A binder for this site on the MORN repeat protein of a Rhodospirillaceae bacterium must meet two kinds of chemistry at once. The target's strands expose aliphatic and aromatic side chains beside a lysine, while the neighbouring loops present polar side chains and backbone groups that are costly to strip of water. The variants compared here are nanobodies, numbered sequentially along the chain rather than by an antibody scheme. Every structure and every verdict on binding comes from computation, not measurement.

Target sequence: MRNKIFAAFIMLVALSNTVYSESLSGKQVVMRDGITYSKLTNEPYDGAVINFFPNGQLDYKGSFKNGRKEGIWVGYYLDGQLRFKGRYKNGKRHGRWETKTKFGQKKRWQSGLFKNDIRVSD

Starting nanobody: QLQLVESGGGLVQAGGSMRLSCAASGSISGYMMGWHRQAPGKQRELVAAILDIQEVYDDSVKGRFTISRDNTKNTVYLQMNSLKVEDTAVYYCARTTVGFPIQTYWGQGTQVTVSS

The two are predicted to dock like this:
């Protein structure tokens, strides 16, 4: 099997211009023991996830690295109000987090500056 | 007063291909663009969506359909390959705000009919 040659070719072509990235939906991944896997490959997922409510509105989006949440994550309530926004590093909250109730009020304990899932300041 | 105009629908044999286009009368940059479909007697369902460069597909079309956008032409596309009778539906283009307040504009729809 020459799968490595095919994968290398795809990588080279992908680097030549703007490349659209296929994301998985929430139902196309599964979490097992804290690691998120692609249902397509059964491997720890590296890539973006984007999920929509049944009415087509954005539910949440983010990315995974080796099956752990990574980078900026954002989520909304059904009416479009912000639910959460912040950064993950290796599956743990890291950096400024904004988290709100469905009434638009800041969730104090889940907002502020985080390091390794620990809230260190407002 | 945004208008979305779908085109490219029609009759096609099973196994065939078809490309839908959705021309917007205004900017689509920064918006979530989607293709939805509604078969007779069924609820409208999301087929594919694109937000910035991220694409997502319903399981029933994954590997067969490709969504793309051209922000300079305010146009979104749906390339449909390996069409099945089950793909027969009215296809709608939608532009949706990200976040509050939600505002969704819909096209009038274009009929896709896949014959066996």
């Amino acid at each position: 099997m020459r799968n490595k040659i095919f994968a290398a070719f795809i990588m080279l072509v992908a680097l030549s211009n703007t490349v659209y990235s296929e994301s998985l939906s929430g139902k196309q991944v599964v979490m097992r023991d804290g690691i998120t896997y692609s249902k397509l490959t059964n491997e720890p997922y590296d890539g973006a996830v984007i999920n929509f409510f049944p009415n087509g509105q954005l539910d949440y989006k983010g990315s995974f690295k080796n099956g752990r949440k990574e980078g900026i994550w954002v989520g909304y309530y059904l009416d479009g109000q912000l639910r959460f926004k912040g950064r993950y590093k290796n599956g743990k909250r890291h950096g400024r987090w904004e988290t709100k109730t469905k009434f638009g009020q800041k969730k104090r304990w889940q907002s502020g500056l985080f390091k390794n899932d620990i809230r260190v300041s407002d | 007063q945004l208008q979305l105009v779908e085109s490219g629908g029609g009759l096609v044999q099973a196994g065939g291909s078809m490309r839908l286009s959705c021309a917007a009368s205004g900017s689509i940059s920064g918006y979530m663009m989607g293709w939805h479909r509604q078969a007779p007697g069924k609820q409208r369902e999301l087929v594919a969506a694109i937000l910035d460069i991220q694409e997502v597909y319903d399981d029933s079309v994954k590997g067969r359909f490709t969504i793309s956008r051209d922000n300079t032409k305010n146009t979104v596309y749906l390339q449909m390959n390996s069409l099945k009778v089950e793909d027969t539906a009215v296809y709608y283009c939608a532009r949706t705000t990200v976040g509050f307040p939600i505002q969704t504009y819909w096209g009038q729809g274009t009929q896709v009919t896949v014959s066996s």

In the starting design, which is the first lead, binder M32, L46, A49 and V56 gather around target F52. CDR2 runs along target S21 and S23, while CDR3 reaches target Y76 and the loop around G80. Each candidate is made by substitution in the current lead, the best nanobody so far, and compared with it.

## Candidate 1: position 99

G to Q at position 99 is predicted to impair binding. The CDR3 glycine only grazes target Y76 and G80, and the variant cannot be placed reliably on the target. A long side chain may fit poorly here.

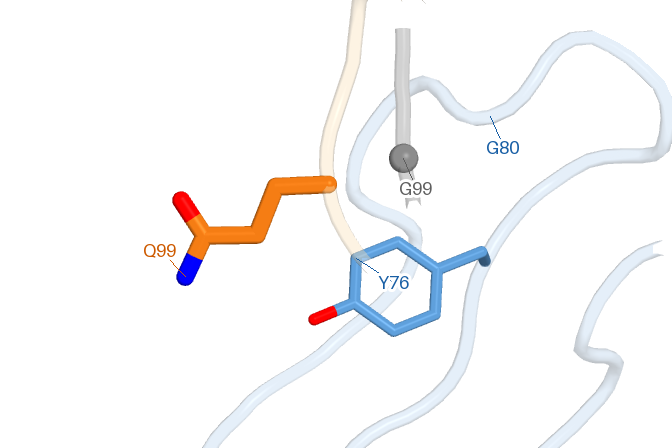
G to Q at position 99, with the old residue in gray, the new in orange, and target Y76 and G80 in blue. In every panel, a dashed line is a polar contact in that particular model; the description keeps to bonds found in a majority of the models.

## Candidate 2: position 58

With D to R at position 58, the design ranks lower. The aspartate has no lasting target contact, and the variant gives no trustworthy complex, so contacts offer no explanation. Arginine's bulk or positive charge may be responsible.

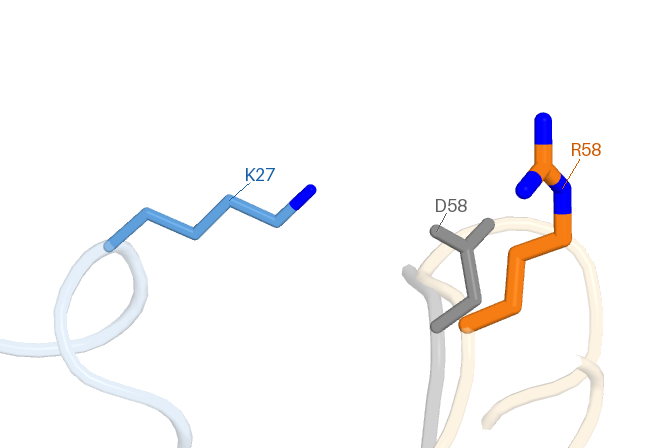
D to R at position 58, with target K27.

## Candidate 3: position 32

M to I at position 32 is predicted to be beneficial and is carried forward. Both CDR1 side chains rest against target F52, Q57 and L58. Since the partners are unchanged, the stiffer, branched isoleucine may simply cover this largely nonpolar patch with less loss of flexibility.

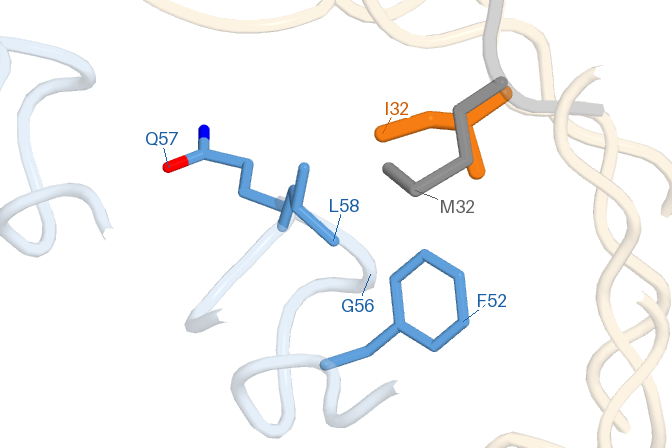
M to I at position 32, with target F52, Q57 and L58.

## Candidate 4: positions 51, 54, 98 and 100

Combining L to D at position 51, Q to E at 54, V to L at 98 and F to L at 100 is predicted to be strongly deleterious. In the current lead, binder L51 and Q54 touch target I50, Q54 hydrogen-bonds to target S23 and K61, and binder V98 and F100 cover target Y76, G80 and Q81. No dependable complex emerges for the variant. A carboxylate against nonpolar target I50 is a plausible cost, but no substitution is isolated.

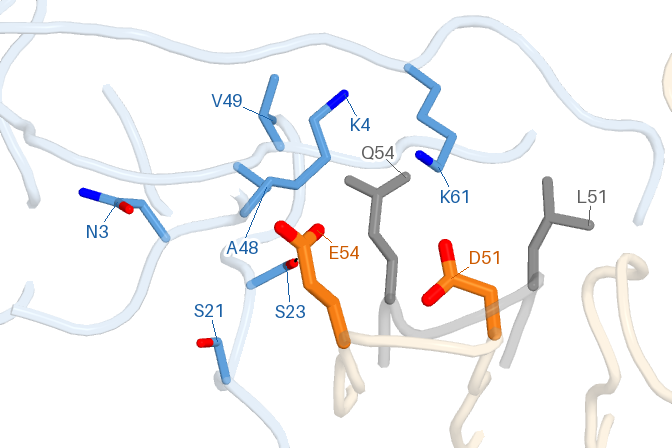
Q to E at position 54 and L to D at 51, with target S21, S23, A48 and K61.

## Candidate 5: position 102

I to L at position 102 is predicted to be neutral, and the current lead stands. Leucine keeps the isoleucine's contacts with target Q57 and D79 but not G80, suggesting that the exact branching matters little here.

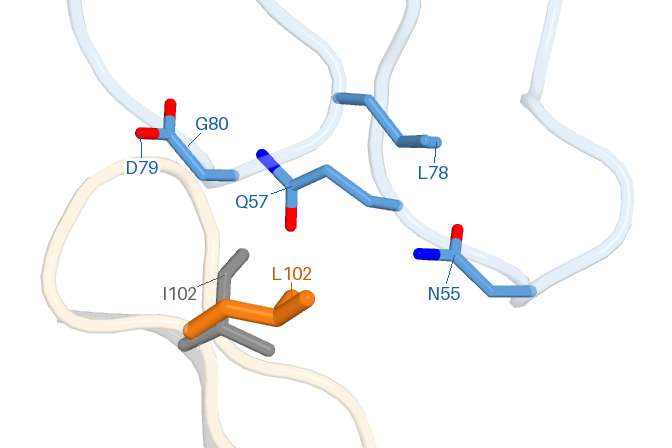
I to L at position 102, with target Q57, D79 and G80.

## Candidate 6: position 53

I to D at position 53 is predicted to improve binding and enters the current lead. Where isoleucine merely brushes target S21, aspartate pairs with it through a backbone hydrogen bond. Binder E55 also settles against that serine, although binder Q54 leaves target I50. Because the new bond uses the main chain, the gain may reflect loop placement or removal of a poorly buried hydrophobic group more than charge.

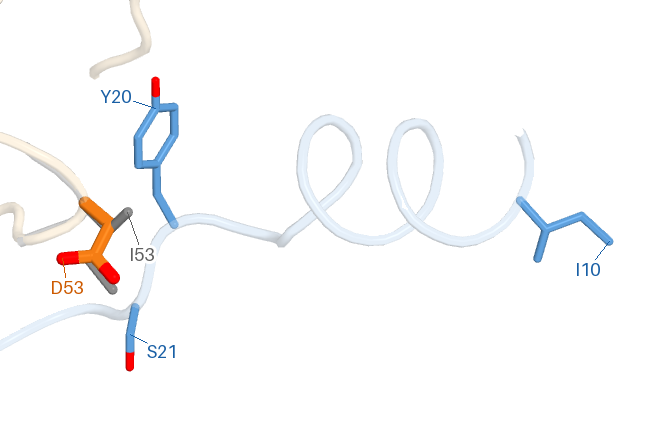
I to D at position 53, with target Y20 and S21.

## Candidate 7: positions 50, 53, 96 and 97

The candidate carrying I to V at position 50, D to S at 53, T to V at 96 and T to K at 97 ranks lower. Position 96 moves from target Q57 to G56, and the backbones of binder K97 and G99 bond to target Q57. However, CDR2 loses its contact with target Y20 and the hydrogen bonds from positions 53 and 57 to target S21 and Q28, while binder L46 leaves target F52. The losses appear to outweigh the gains.

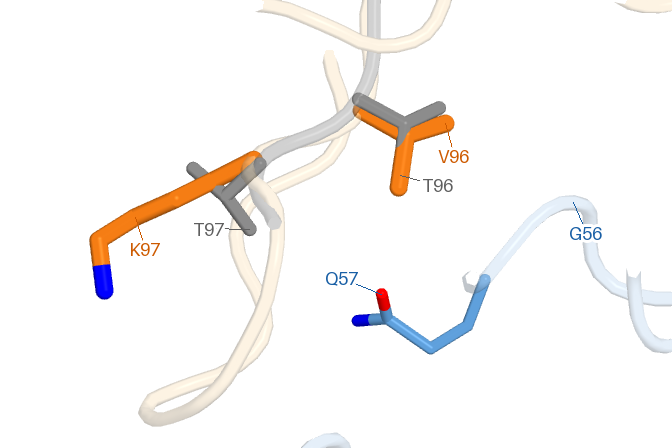
T to V at position 96 and T to K at 97, with target G56 and Q57.

## Candidate 8: position 54

Q to L at position 54 makes the nanobody less likely to bind, by the model. A hydrogen bond to target K61 gives way to nonpolar contact with target A48 and I50. Nearby, binder E55 gains a bond to target S23 but releases S21, and binder Y57 loses its bond to target Q28. With these neighbours, leucine's packing apparently fails to repay the disturbance.

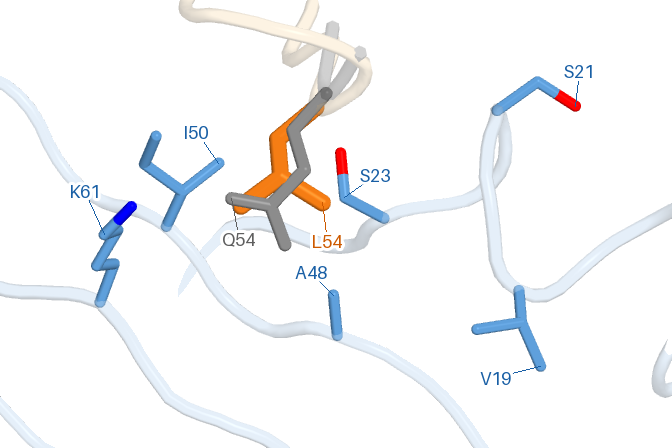
Q to L at position 54, with target A48, I50 and K61.

## Candidate 9: position 55

E to S at position 55 ranks higher and is retained. Serine preserves the backbone pairing with target S21 and S23 while shedding the glutamate's packing against target S21 and E22. Removing a negative charge beside that acidic target residue probably relieves repulsion.

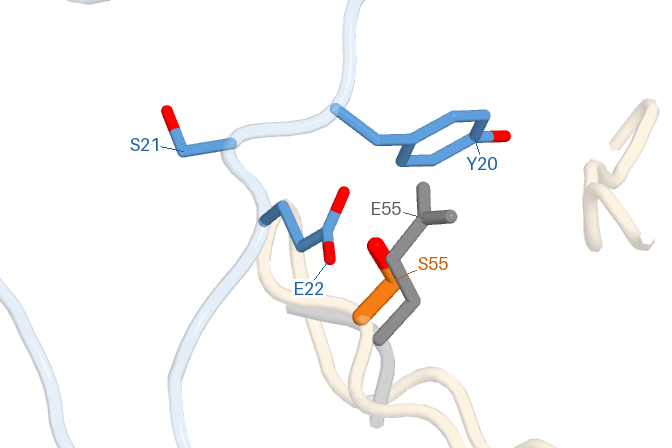
E to S at position 55, with target Y20, S21 and E22.

## Candidate 10: positions 53, 56, 98 and 100

Together, D to E at position 53, V to N at 56, V to T at 98 and F to Q at 100 are predicted to be neutral, and none is kept. Position 53 loses its bond to target S21, while binder N56 trades some packing for a hydrogen bond to the backbone of target I50. Binder T98 still meets target Y76, and binder Q100 retains the backbone pairing with target G80 and adds a bond to D79. The new polar contacts may offset the losses.

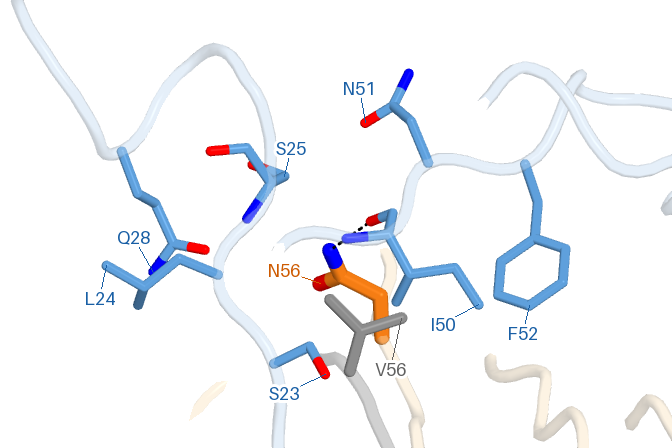
V to N at position 56, with target S25, I50 and F52.

## Candidate 11: positions 53, 56, 57 and 102

D to G at position 53, V to D at 56, Y to A at 57 and I to L at 102 leave the ranking about level, so the current lead stays. CDR2 gives up its hydrogen bonds to target S21 and Q28 and its contact with E22. In exchange, binder D56 bonds to target S25, and binder L51 reaches target F52 and L58. Packing near the strands may compensate for the lost bonds.

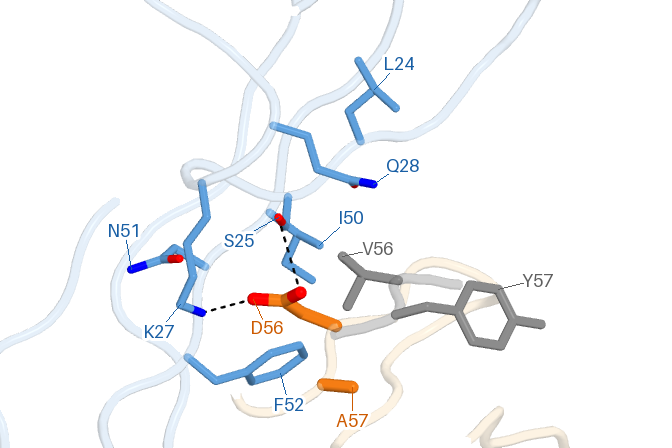
V to D at position 56 and Y to A at 57, with target S25, Q28 and F52.

## Candidate 12: positions 53, 54, 56 and 57

The combination of D to G at position 53, Q to L at 54, V to A at 56 and Y to A at 57 is predicted to improve binding and becomes the current lead. The nanobody shifts, releasing its bonds to target S21 and Q28. Binder L54 now lies against target S23, A48 and I50, binder A56 keeps target F52, and binder L51 gains target F52 and L58.

The same leucine ranks lower in candidate 8, so its effect seems to depend on context. Smaller neighbours, including S55, may let CDR2 settle onto the nonpolar surface, although no single substitution can take the credit.

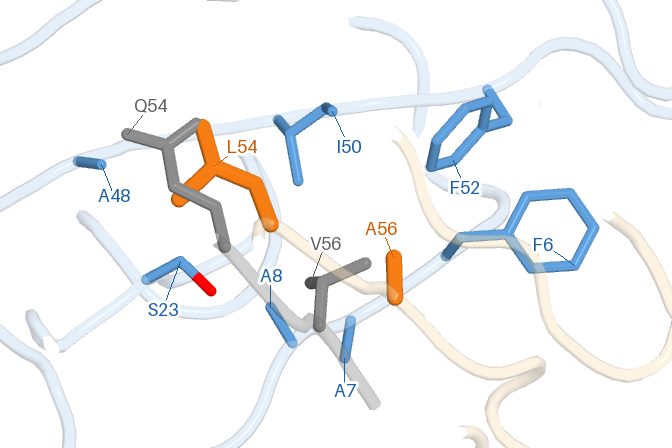
Q to L at position 54 and V to A at 56, with target S23, A48, I50 and F52.

## Candidate 13: positions 50, 51, 52 and 54

Introducing I to Y at position 50, L to W at 51, D to E at 52 and L to T at 54 is predicted to be deleterious. In a shifted complex, the tryptophan spreads over target I50, F52, L58, K61 and V74. Position 52 loses its salt bridge to target K61, which instead hydrogen-bonds to binder T54 and the E52 backbone, and position 54 leaves target S23 and A48. Broader aromatic contact seemingly cannot make up for these changes.

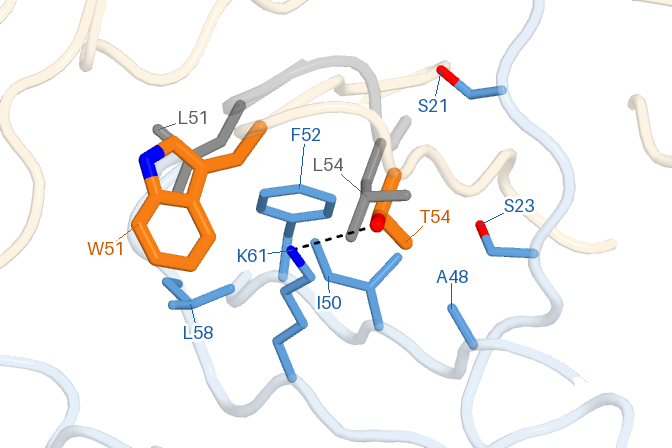
L to T at position 54 and L to W at 51, with target I50, F52, L58 and K61.

## Candidate 14: positions 57, 100, 102 and 103

With A to Y at position 57, F to G at 100, I to L at 102 and Q to L at 103, the design ranks lower. Positions 57 and 103 form no persistent contact before or after, and position 102 keeps its partners. Binder G100 retains the backbone bond to target G80 but loses the packing against G80 and Q81. That loss, or a more flexible CDR3, is a likely but unproven cause.

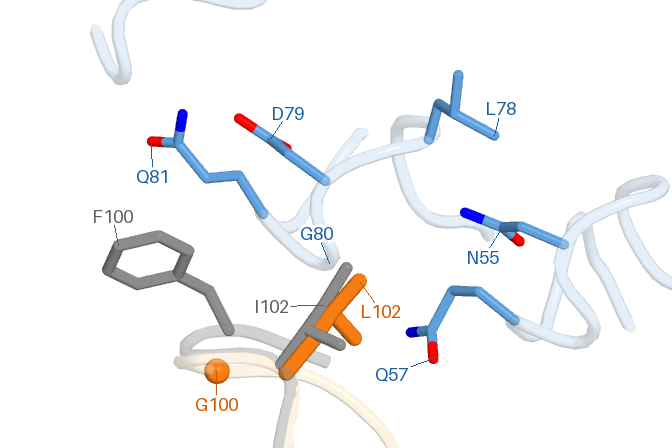
I to L at position 102 and F to G at 100, with target Q57, D79, G80 and Q81.

## Candidate 15: position 58

D to A at position 58 is predicted to be neutral and is not adopted. Neither residue engages the target consistently. The lower rank of candidate 2 therefore probably reflects the arrival of arginine more than the removal of aspartate.

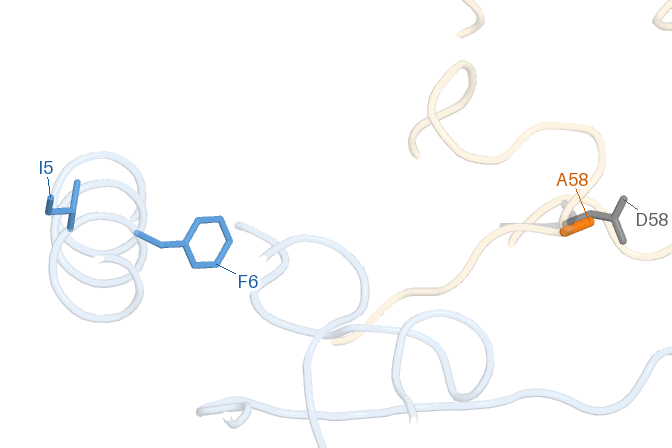
D to A at position 58, with target I5 and F6.

## Candidate 16: position 49

A to F at position 49 makes the design far less likely to bind, by the model. The ring keeps alanine's contact with target F52 and reaches G56, but the nanobody moves and binder L46 loses that glycine. Alanine probably occupies a space too tight for a phenyl group.

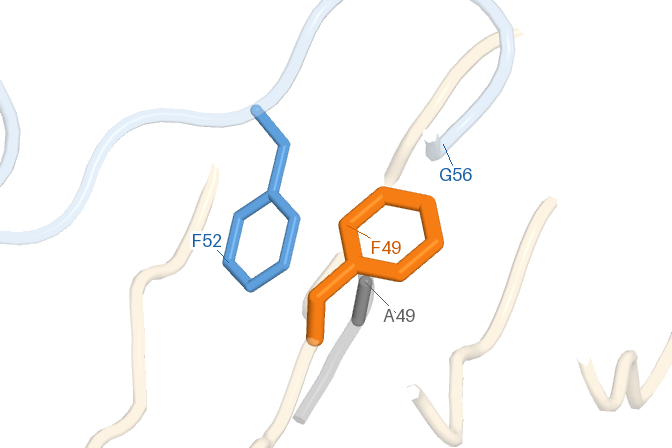
A to F at position 49, with target F52 and G56.

## Candidate 17: position 99

G to S at position 99 ranks about the same, and glycine is kept. Serine turns a glancing approach to target Y76 into packing, with a shift of the complex. Set beside candidate 1, this suggests room for a small side chain but not a long one.

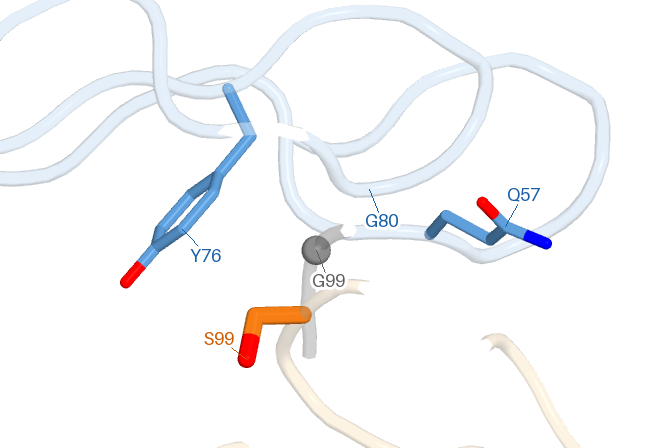
G to S at position 99, with target Q57, Y76 and G80.

## The resulting interface

Candidate 12 is the best of the series, ranking far above the start with a confidently predicted interface. It carries M to I at position 32, I to G at 53, Q to L at 54, E to S at 55, V to A at 56 and Y to A at 57.

Final nanobody: QLQLVESGGGLVQAGGSMRLSCAASGSISGYIMGWHRQAPGKQRELVAAILDGLSAADDSVKGRFTISRDNTKNTVYLQMNSLKVEDTAVYYCARTTVGFPIQTYWGQGTQVTVSS

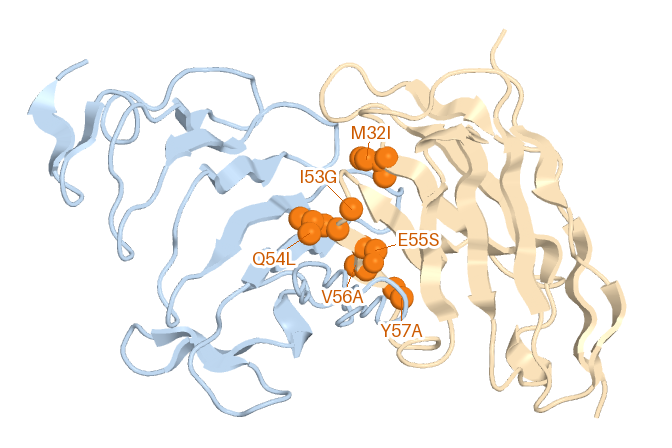
The final complex, with the target in pale blue, the binder in pale orange and side chains that differ from the start as orange spheres.

The predictions favor compact nonpolar side chains around target F52 and L58: isoleucine at binder position 32, alanine at 49 and leucine at 51. Leucine at 54 extends this surface to target A48 and I50, but is favored only alongside small residues at 53 and 55 to 57. At the margins, binder D52 and D59 form salt bridges with target K61 and K27, respectively, though neither is tested alone. In CDR3, V98 covers target Y76, position 102 accepts isoleucine or leucine, and position 100 appears to need both its backbone bond to target G80 and a side chain that lies against that loop.

The predictions disfavor a bulky ring at binder position 49 most clearly, and also glutamine at 99, arginine at 58 and glutamate at 55. Combined substitutions argue more tentatively against an acid or a large aromatic at 51, and against glycine at 100. Overall, they favor a close fit around target F52 over simply adding contacts.